The target was the Ribosomal protein S18 acetylase RimI-like enzyme from Alphaproteobacteria.

Target sequence (possibly a single domain): MPLAVRLLLEGEIETFRRIRLEALHREPASFASSAADWEAAPPDDWRRRLAIGPVAVAFRDEEPVGLMGLIPEGGRRMAHRGTLVMVYVRREERGAGLASRLLATVAAAGEALGIRQIELHASVENPTALGFYRREGFVEVGRMPAAFIHDGREIGEVVMVRQAP

Starting nanobody (VHH), numbered sequentially along the chain: QVQLQESGGGLVQAGGSLRLSCAASGSISSNTNFGWYRQAPGKQRELVAHSLVRRPSEYADSVKGRFTISRDNAKNTVYLQMNSLKPEDTAVYYCNAQIGGRGNDFEDYWGQGTQVTVSS

Co-folded model of the target and the binder:
Amino acid sequence: MPLAVRLLLEGEIETFRRIRLEALHREPASFASSAADWEAAPPDDWRRRLAIGPVAVAFRDEEPVGLMGLIPEGGRRMAHRGTLVMVYVRREERGAGLASRLLATVAAAGEALGIRQIELHASVENPTALGFYRREGFVEVGRMPAAFIHDGREIGEVVMVRQAP
Amino acid sequence: QVQLQESGGGLVQAGGSLRLSCAASGSISSNTNFGWYRQAPGKQRELVAHSLVRRPSEYADSVKGRFTISRDNAKNTVYLQMNSLKPEDTAVYYCNAQIGGRGNDFEDYWGQGTQVTVSS
């Protein structure tokens, strides 16, 4: 069963839309965006999101099964920084190292942009994701007690950082 | 969070010019991507121009060479200079800000819109 991980090309909007909406539908508490907000979004909204920074996707037999994105920091004095977003691997595909491959792929693309420090905001309610980030060398640097609202509940976040060697 | 307020719309004759402004307040950072969208009656919202972090600004094909997006970080203001206006440019124009990195995702903010009407 061929597993592949690669960066999306600028025009691969439908692949991006498919896996992104899957993530929002299957794990709504993990993301600040909702599936409803993006289900009716026109192609230009998806193109804009894909253009912001590199997006890696994991495939099984040409079907997208996971993704990670990296957003570069824009300030001249902060150009070495980027933020990991849209982190998702389909539950049935977990345990096969896809998350590590996605991270390595998007981090390499970030290095080409001059990014040497990657940060992320992860839900305190997702211990599996937090464990993965710790194994990948991320260190907790702070917490936000009420980072966003889902179903009327305040969701706390942990802020983590990884330095490139 | 972030509030966006558009201004500068109005009625103008074909061939004329307008400059739209979008004043941003709140938690604005250097990683904020700004865009201008428009929506004509009975049509879907479409991207006009966007100012991307660490990438060149991009434009819809229908406005390339006529419209220019710019930003003044000192004033937290994004502009859309619209030249050689055509009746087809008639629409409500919306400012959008996207700030990444919260909640494992992006945060979108929209202004209330400003009407641009181009008469023939």

No binding was measured; all structures and outcomes below are computed predictions.

## Variant 1: S30R

Binder S30, in CDR1, hydrogen-bonded to target E73 and lay against target G74. The mutation was predicted to weaken the interaction relative to the starting design, which remained the current lead. No reliable binding pose was obtained. Arginine may have been too bulky for a position so close to the target loop.

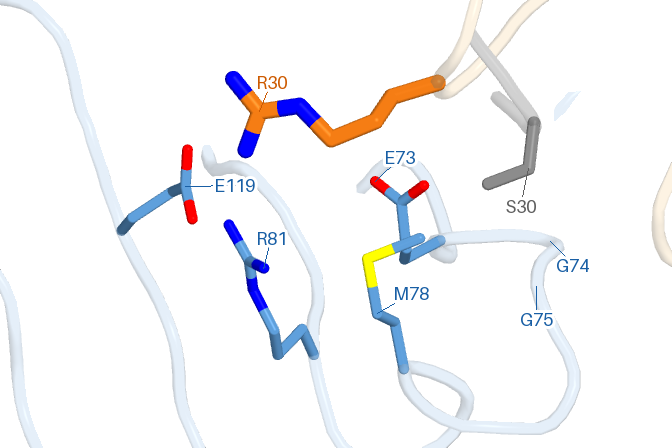
S30R superposed on the earlier pose near target E73, G74 and M78, with the old side chain gray, the new one orange and target residues blue. Each close-up shows one of several predicted models, with close polar atoms joined by dashes; the text follows the consensus of the predictions, so the two can differ.

## Variant 2: D105E

Binder D105, in CDR3, formed salt bridges with target R20 and R49, contacted target A32 and hydrogen-bonded to target S33. The predicted effect was reduced binding, and the complex could not be placed with confidence. Glutamate keeps the charge but adds a methylene, so the site probably depended on the carboxylate's exact reach.

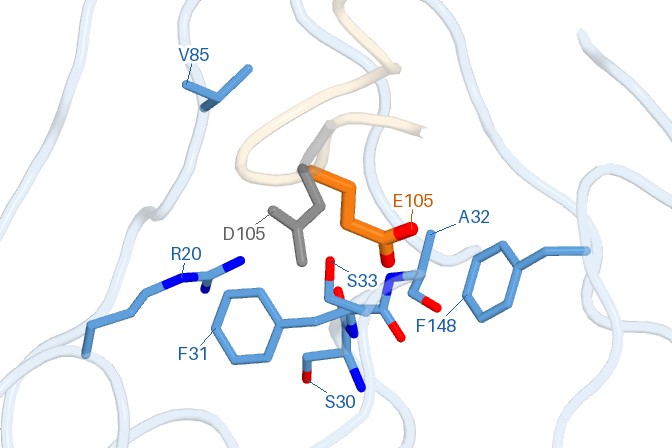
D105E superposed on the earlier pose near target R20, A32 and S33.

## Variant 3: S30G+D105F

Binder S30 engaged target E73 and G74, while binder D105 bridged target R20 and R49. With both mutations introduced, predicted affinity fell and the pose was uncertain. Phenylalanine cannot pair with arginines as a carboxylate does, a plausible cause, although the mutations were not separated.

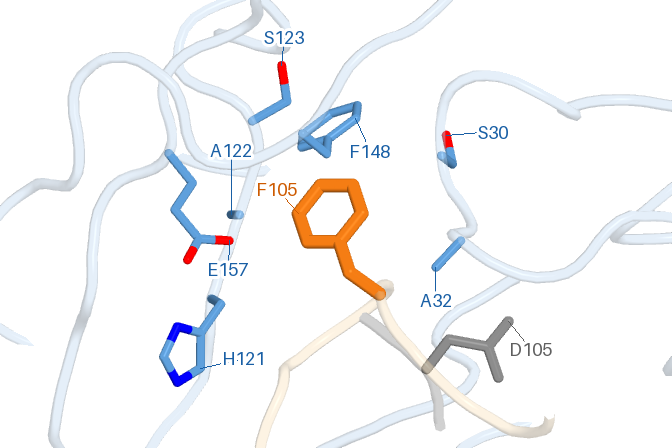
D105F with target A32, H121 and F148.

## Variant 4: Q98D+D105W

Binder Q98, in CDR3, rested against target R48 and I52, and binder D105 held its polar network around target R20 and S33. Modelled binding was judged worse than the current lead's, with no dependable pose. Shortening residue 98 may have cost packing, and tryptophan may have suited the charged site poorly.

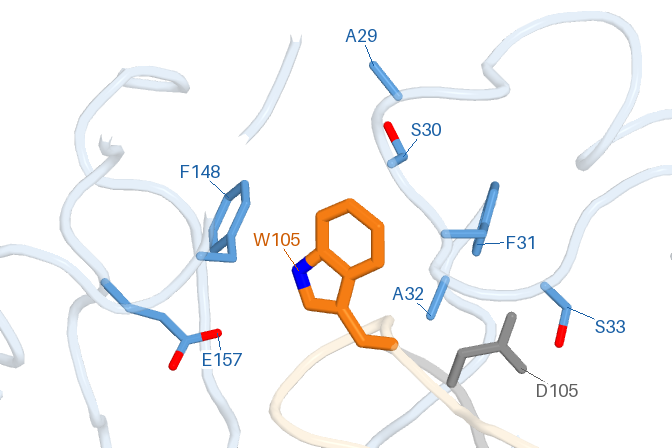
D105W with target F31, A32 and S33.

## Variant 5: G101L+D105S

The backbone of binder G101, in CDR3, hydrogen-bonded to target H121, and binder D105 paired with target R20 and R49. The variant was predicted to underperform the current lead, and its placement was unresolved. Small, polar serine may have been inadequate without the charge, though leucine could also have disturbed the loop.

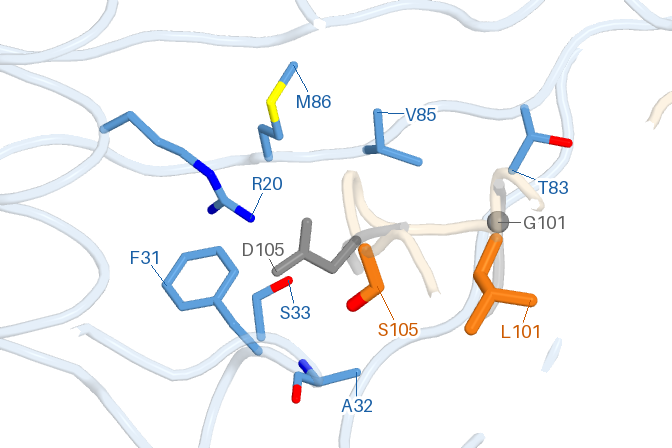
G101L+D105S superposed on the earlier pose near target R20, S33 and V85.

## Variant 6: S29R

Binder S29, in CDR1, had no persistent target contact. The mutation was predicted to strengthen the interaction, and the variant became the current lead. R29 also lacked a stable partner. Elsewhere, binder L47 and N104 gained packing on target R48 and M86, respectively, while binder D108 lost its salt bridge to target R48. These shifts did not clearly explain the gain; longer-range attraction to target E73 and E119 may have contributed.

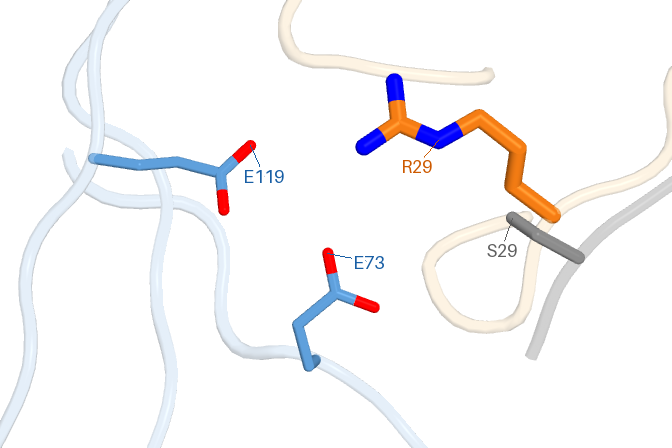
S29R with target E73 and E119.

## Variant 7: V53I

Binder V53, in CDR2, lay against target G74. The mutation had essentially no predicted effect on binding and was not retained. I53 additionally reached target P72, but binder L52 lost contact with target I52, among other shifts. Small gains and losses may have cancelled.

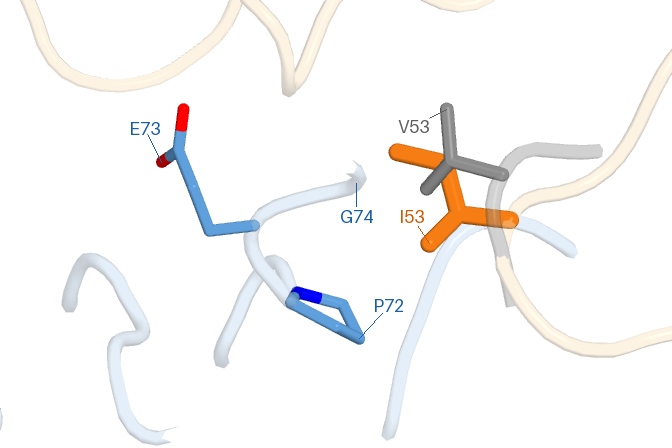
V53I with target P72, E73 and G74.

## Variant 8: L52E+G101A

Binder L52, in CDR2, packed against target A51 and I52, while binder G101 only grazed target I71, T83, V85 and H121. Predicted affinity fell sharply, and no credible pose emerged. A carboxylate on a nonpolar helix surface was a likely liability, but alanine may also have restricted CDR3.

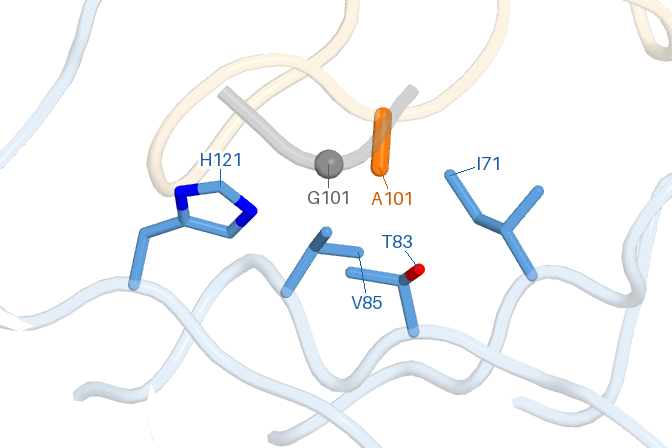
G101A with target I71, T83, V85 and H121.

## Variant 9: Q98E

Binder Q98 contacted target R48, R49 and I52. Computed binding was judged worse than the current lead's. E98 kept that packing and added salt bridges to both arginines, while binder L47 lost contact with target R48. The contacts did not account for the decline; the cost of desolvating a charge may have outweighed the new pairing.

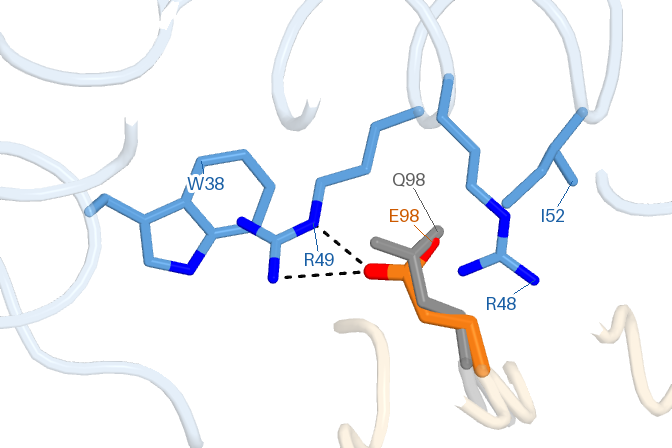
Q98E with target R48, R49 and I52.

## Variant 10: R54N+N104W

Binder R54, in CDR2, lay on target P72 and hydrogen-bonded to the backbone of target E73, A79 and L113. Binder N104, in CDR3, contacted target F31 and bonded to the backbone of target S30, M86 and V87. The variant was predicted to fall far short of the current lead and lacked a trustworthy pose. Tryptophan probably could not reproduce the compact amide's bonding, and the shorter residue 54 may have added to the loss.

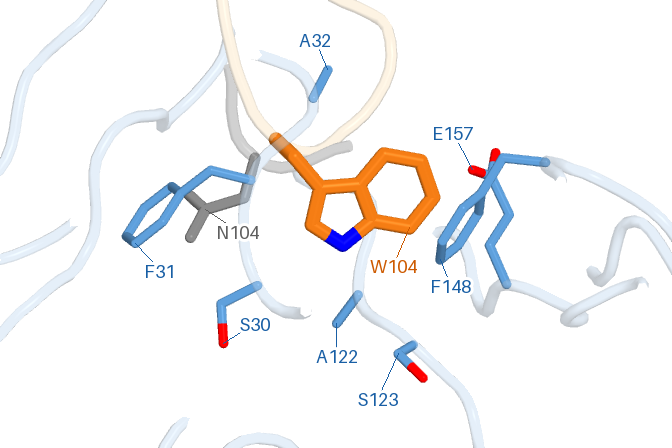
N104W with target F31, A32 and F148.

## Variant 11: R55K+G103L

Binder R55, in CDR2, formed a salt bridge with target E10 and bonded to the backbone of target A51. The backbone of binder G103, in CDR3, bonded to target A32 and E157. Together the mutations strengthened the predicted interaction, and both entered the current lead. K55 kept only the A51 bond. L103 kept the A32 bond, lost the E157 bond and packed against target S30, F31, A32, S123 and F148. Neighboring binder R102 gained contact with target F148 and a salt bridge to target E157. This repacking may have helped, but neither mutation was tested alone.

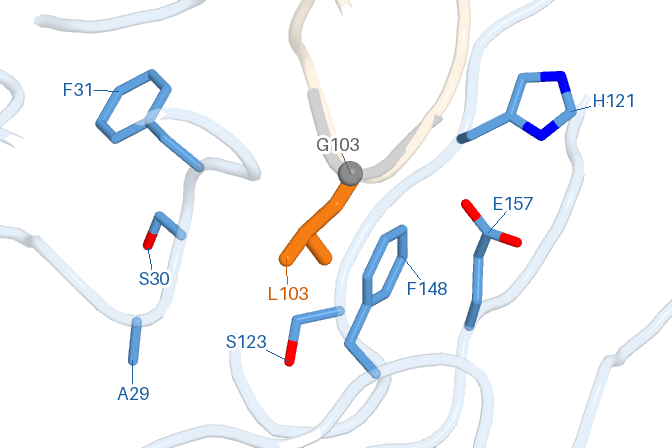
G103L with target F31, S123, F148 and E157.

## Variant 12: E58D+G101Q

Binder E58, in CDR2, sat near the like-charged target E10, and the G101 backbone bonded to target H121. The prediction was reduced binding. D58 made no lasting contact, Q101 merely brushed target H121, and binder N31 and R102 lost contacts with the target. Any relief of repulsion was apparently insufficient. Every replacement of G101 accompanied a predicted decline, suggesting a need for flexibility, but always alongside another mutation.

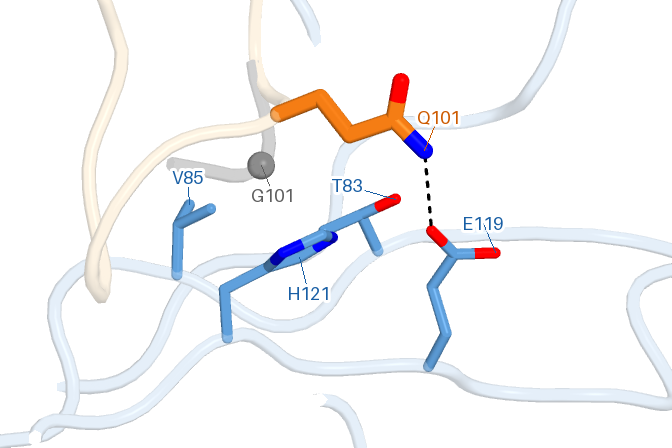
G101Q with target T83, V85 and H121.

## Variant 13: S30G

Binder S30 hydrogen-bonded to target E73 and both packed against and bonded to target G74. With glycine introduced, predicted affinity held about steady, and the current lead was kept. Only the main-chain bond to G74 survived. The hydroxyl thus seemed dispensable, pointing to D105F as the likelier cause in variant 3.

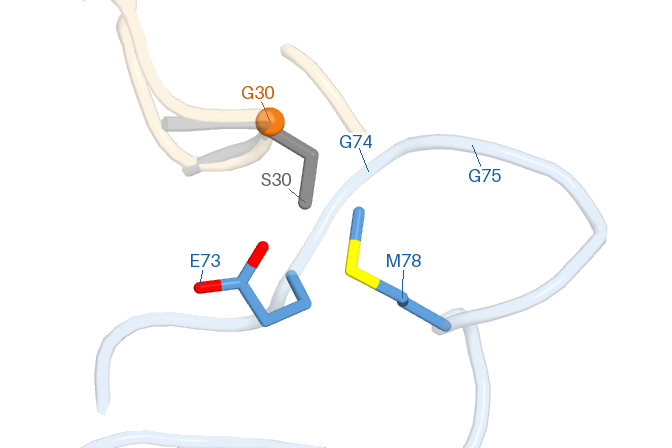
S30G with target E73, G74 and M78.

## Variant 14: S30A+N104R

Binder S30 engaged target E73 and G74, while binder N104 contacted target F31 and bonded to the backbone of target M86, V87 and H121. Modelled binding was judged far worse, and the pose was indeterminate. Since position 30 had tolerated glycine, the likelier cause was a long, charged arginine in the site occupied by N104.

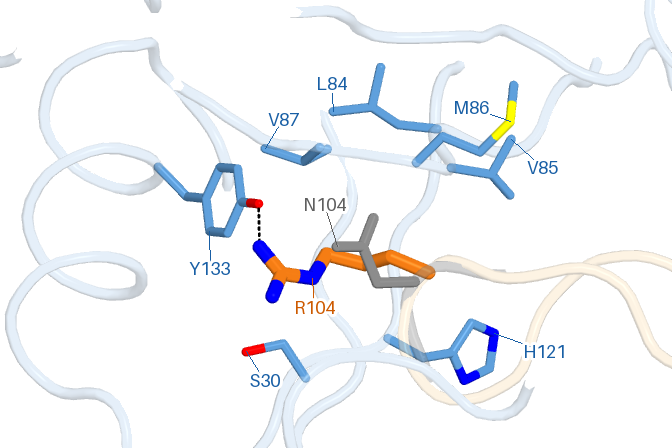
N104R with target M86, V87 and H121.

## Variant 15: R54T+N96D

Binder R54 contacted target P72 and bonded to the backbone of target E73, A79 and L113; binder N96, in CDR3, hydrogen-bonded to target R48. The variant was predicted to roughly match the current lead and was not adopted. T54 kept only the P72 contact, while D96 formed a salt bridge with target R48. Either these changes offset each other or the R54 bonds mattered little.

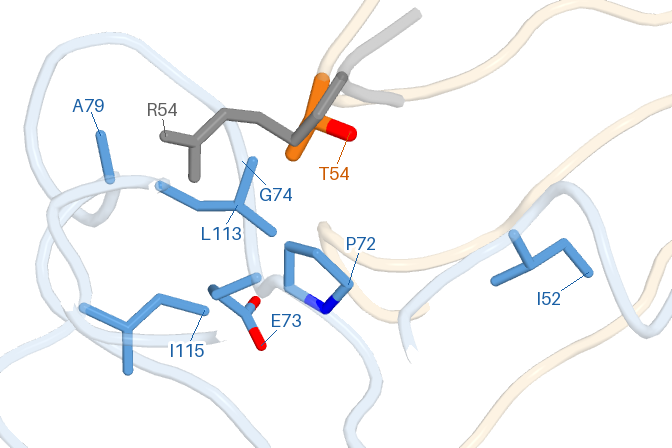
R54T with target P72, E73, A79 and L113.

## Variant 16: F34Y+F106I

Binder F34, in CDR1, made marginal contact with target R48. Binder F106, in CDR3, packed against target R49, I52, I71, V85 and M86. The pair was predicted to strengthen the interaction and was carried forward. Y34 remained peripheral. I106 lost the R49 contact, kept the hydrophobic ones and gained a backbone bond to target S33. A smaller, branched side chain may have fitted this aliphatic patch better, although its effect was not isolated.

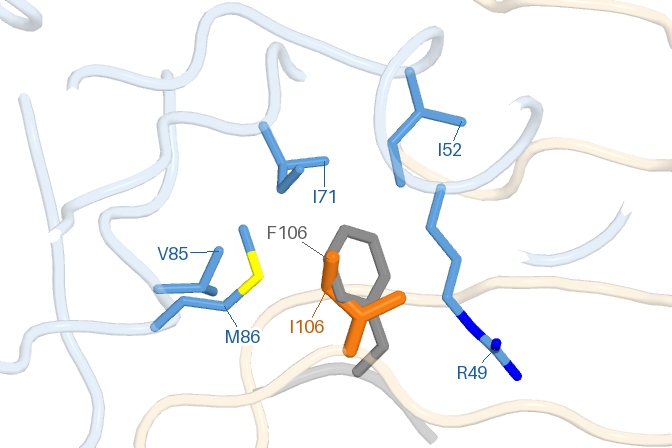
F106I with target I52, I71, V85 and M86.

## Variant 17: G100A+L103G

Binder G100, in CDR3, had no consistent target contact, while binder L103 packed around target F31 and F148 and bonded through its backbone to target A32 and E157. The prediction was enhanced binding, and the variant became the current lead. A100 packed against target I71, and the restored G103 kept both backbone bonds. Binder R29 gained a hydrogen bond to target H121 as binder G101 lost its own. The added methyl may have improved packing, and the leucine appeared unnecessary, though their contributions were not separated.

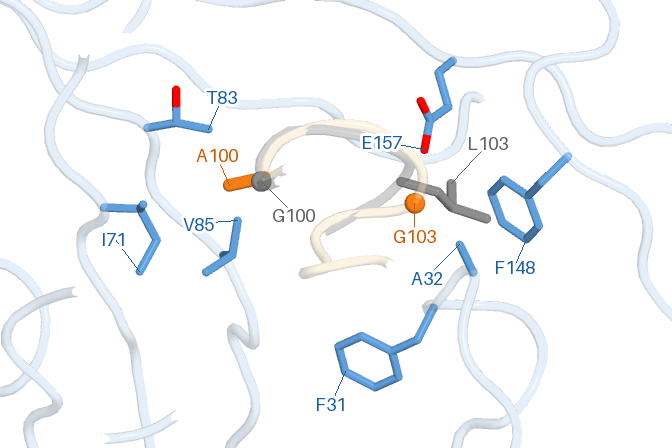
G100A+L103G with target A32, I71, V85 and E157.

## Final design and target preferences

Variant 17 was the best design overall, carrying S29R+F34Y+R55K+G100A+F106I. It was predicted to bind far better than the starting nanobody, with a confidently modelled interface in which binder R29 formed salt bridges with target E73 and E119.

Final sequence: QVQLQESGGGLVQAGGSLRLSCAASGSIRSNTNYGWYRQAPGKQRELVAHSLVRKPSEYADSVKGRFTISRDNAKNTVYLQMNSLKPEDTAVYYCNAQIAGRGNDIEDYWGQGTQVTVSS

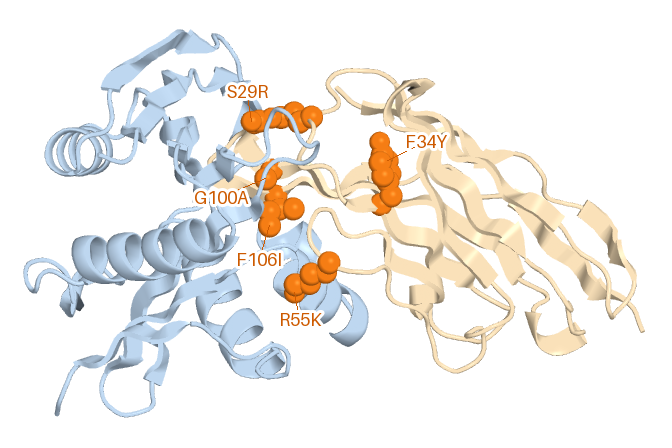
The final complex, with the target pale blue, the binder pale orange and side chains differing from the start as orange spheres.

The predictions favored an interface centered on binder CDR3: a compact amide at 104 for the target backbone around M86, aspartate at 105 for target R20 and S33, and a hydrophobic residue at 106 for target I52, I71, V85 and M86. The best design also had alanine at 100 against target I71 and glycine at 101 and 103. Binder N96, Q98, D108 and framework Y37 engaged target R48, with neutral glutamine preferred over glutamate at 98.

Outside CDR3, the predictions favored arginine at binder position 29 near the target's acidic residues, a small residue at 30 and, less certainly, a nonpolar one at 52. Position 53 tolerated isoleucine, and 54 tolerated threonine alongside N96D. The predictions argued against replacing binder D105, even with glutamate, and against arginine at 30. Bulky residues at 104 and any side chain at 101 were also disfavored, although that evidence came only from paired mutations.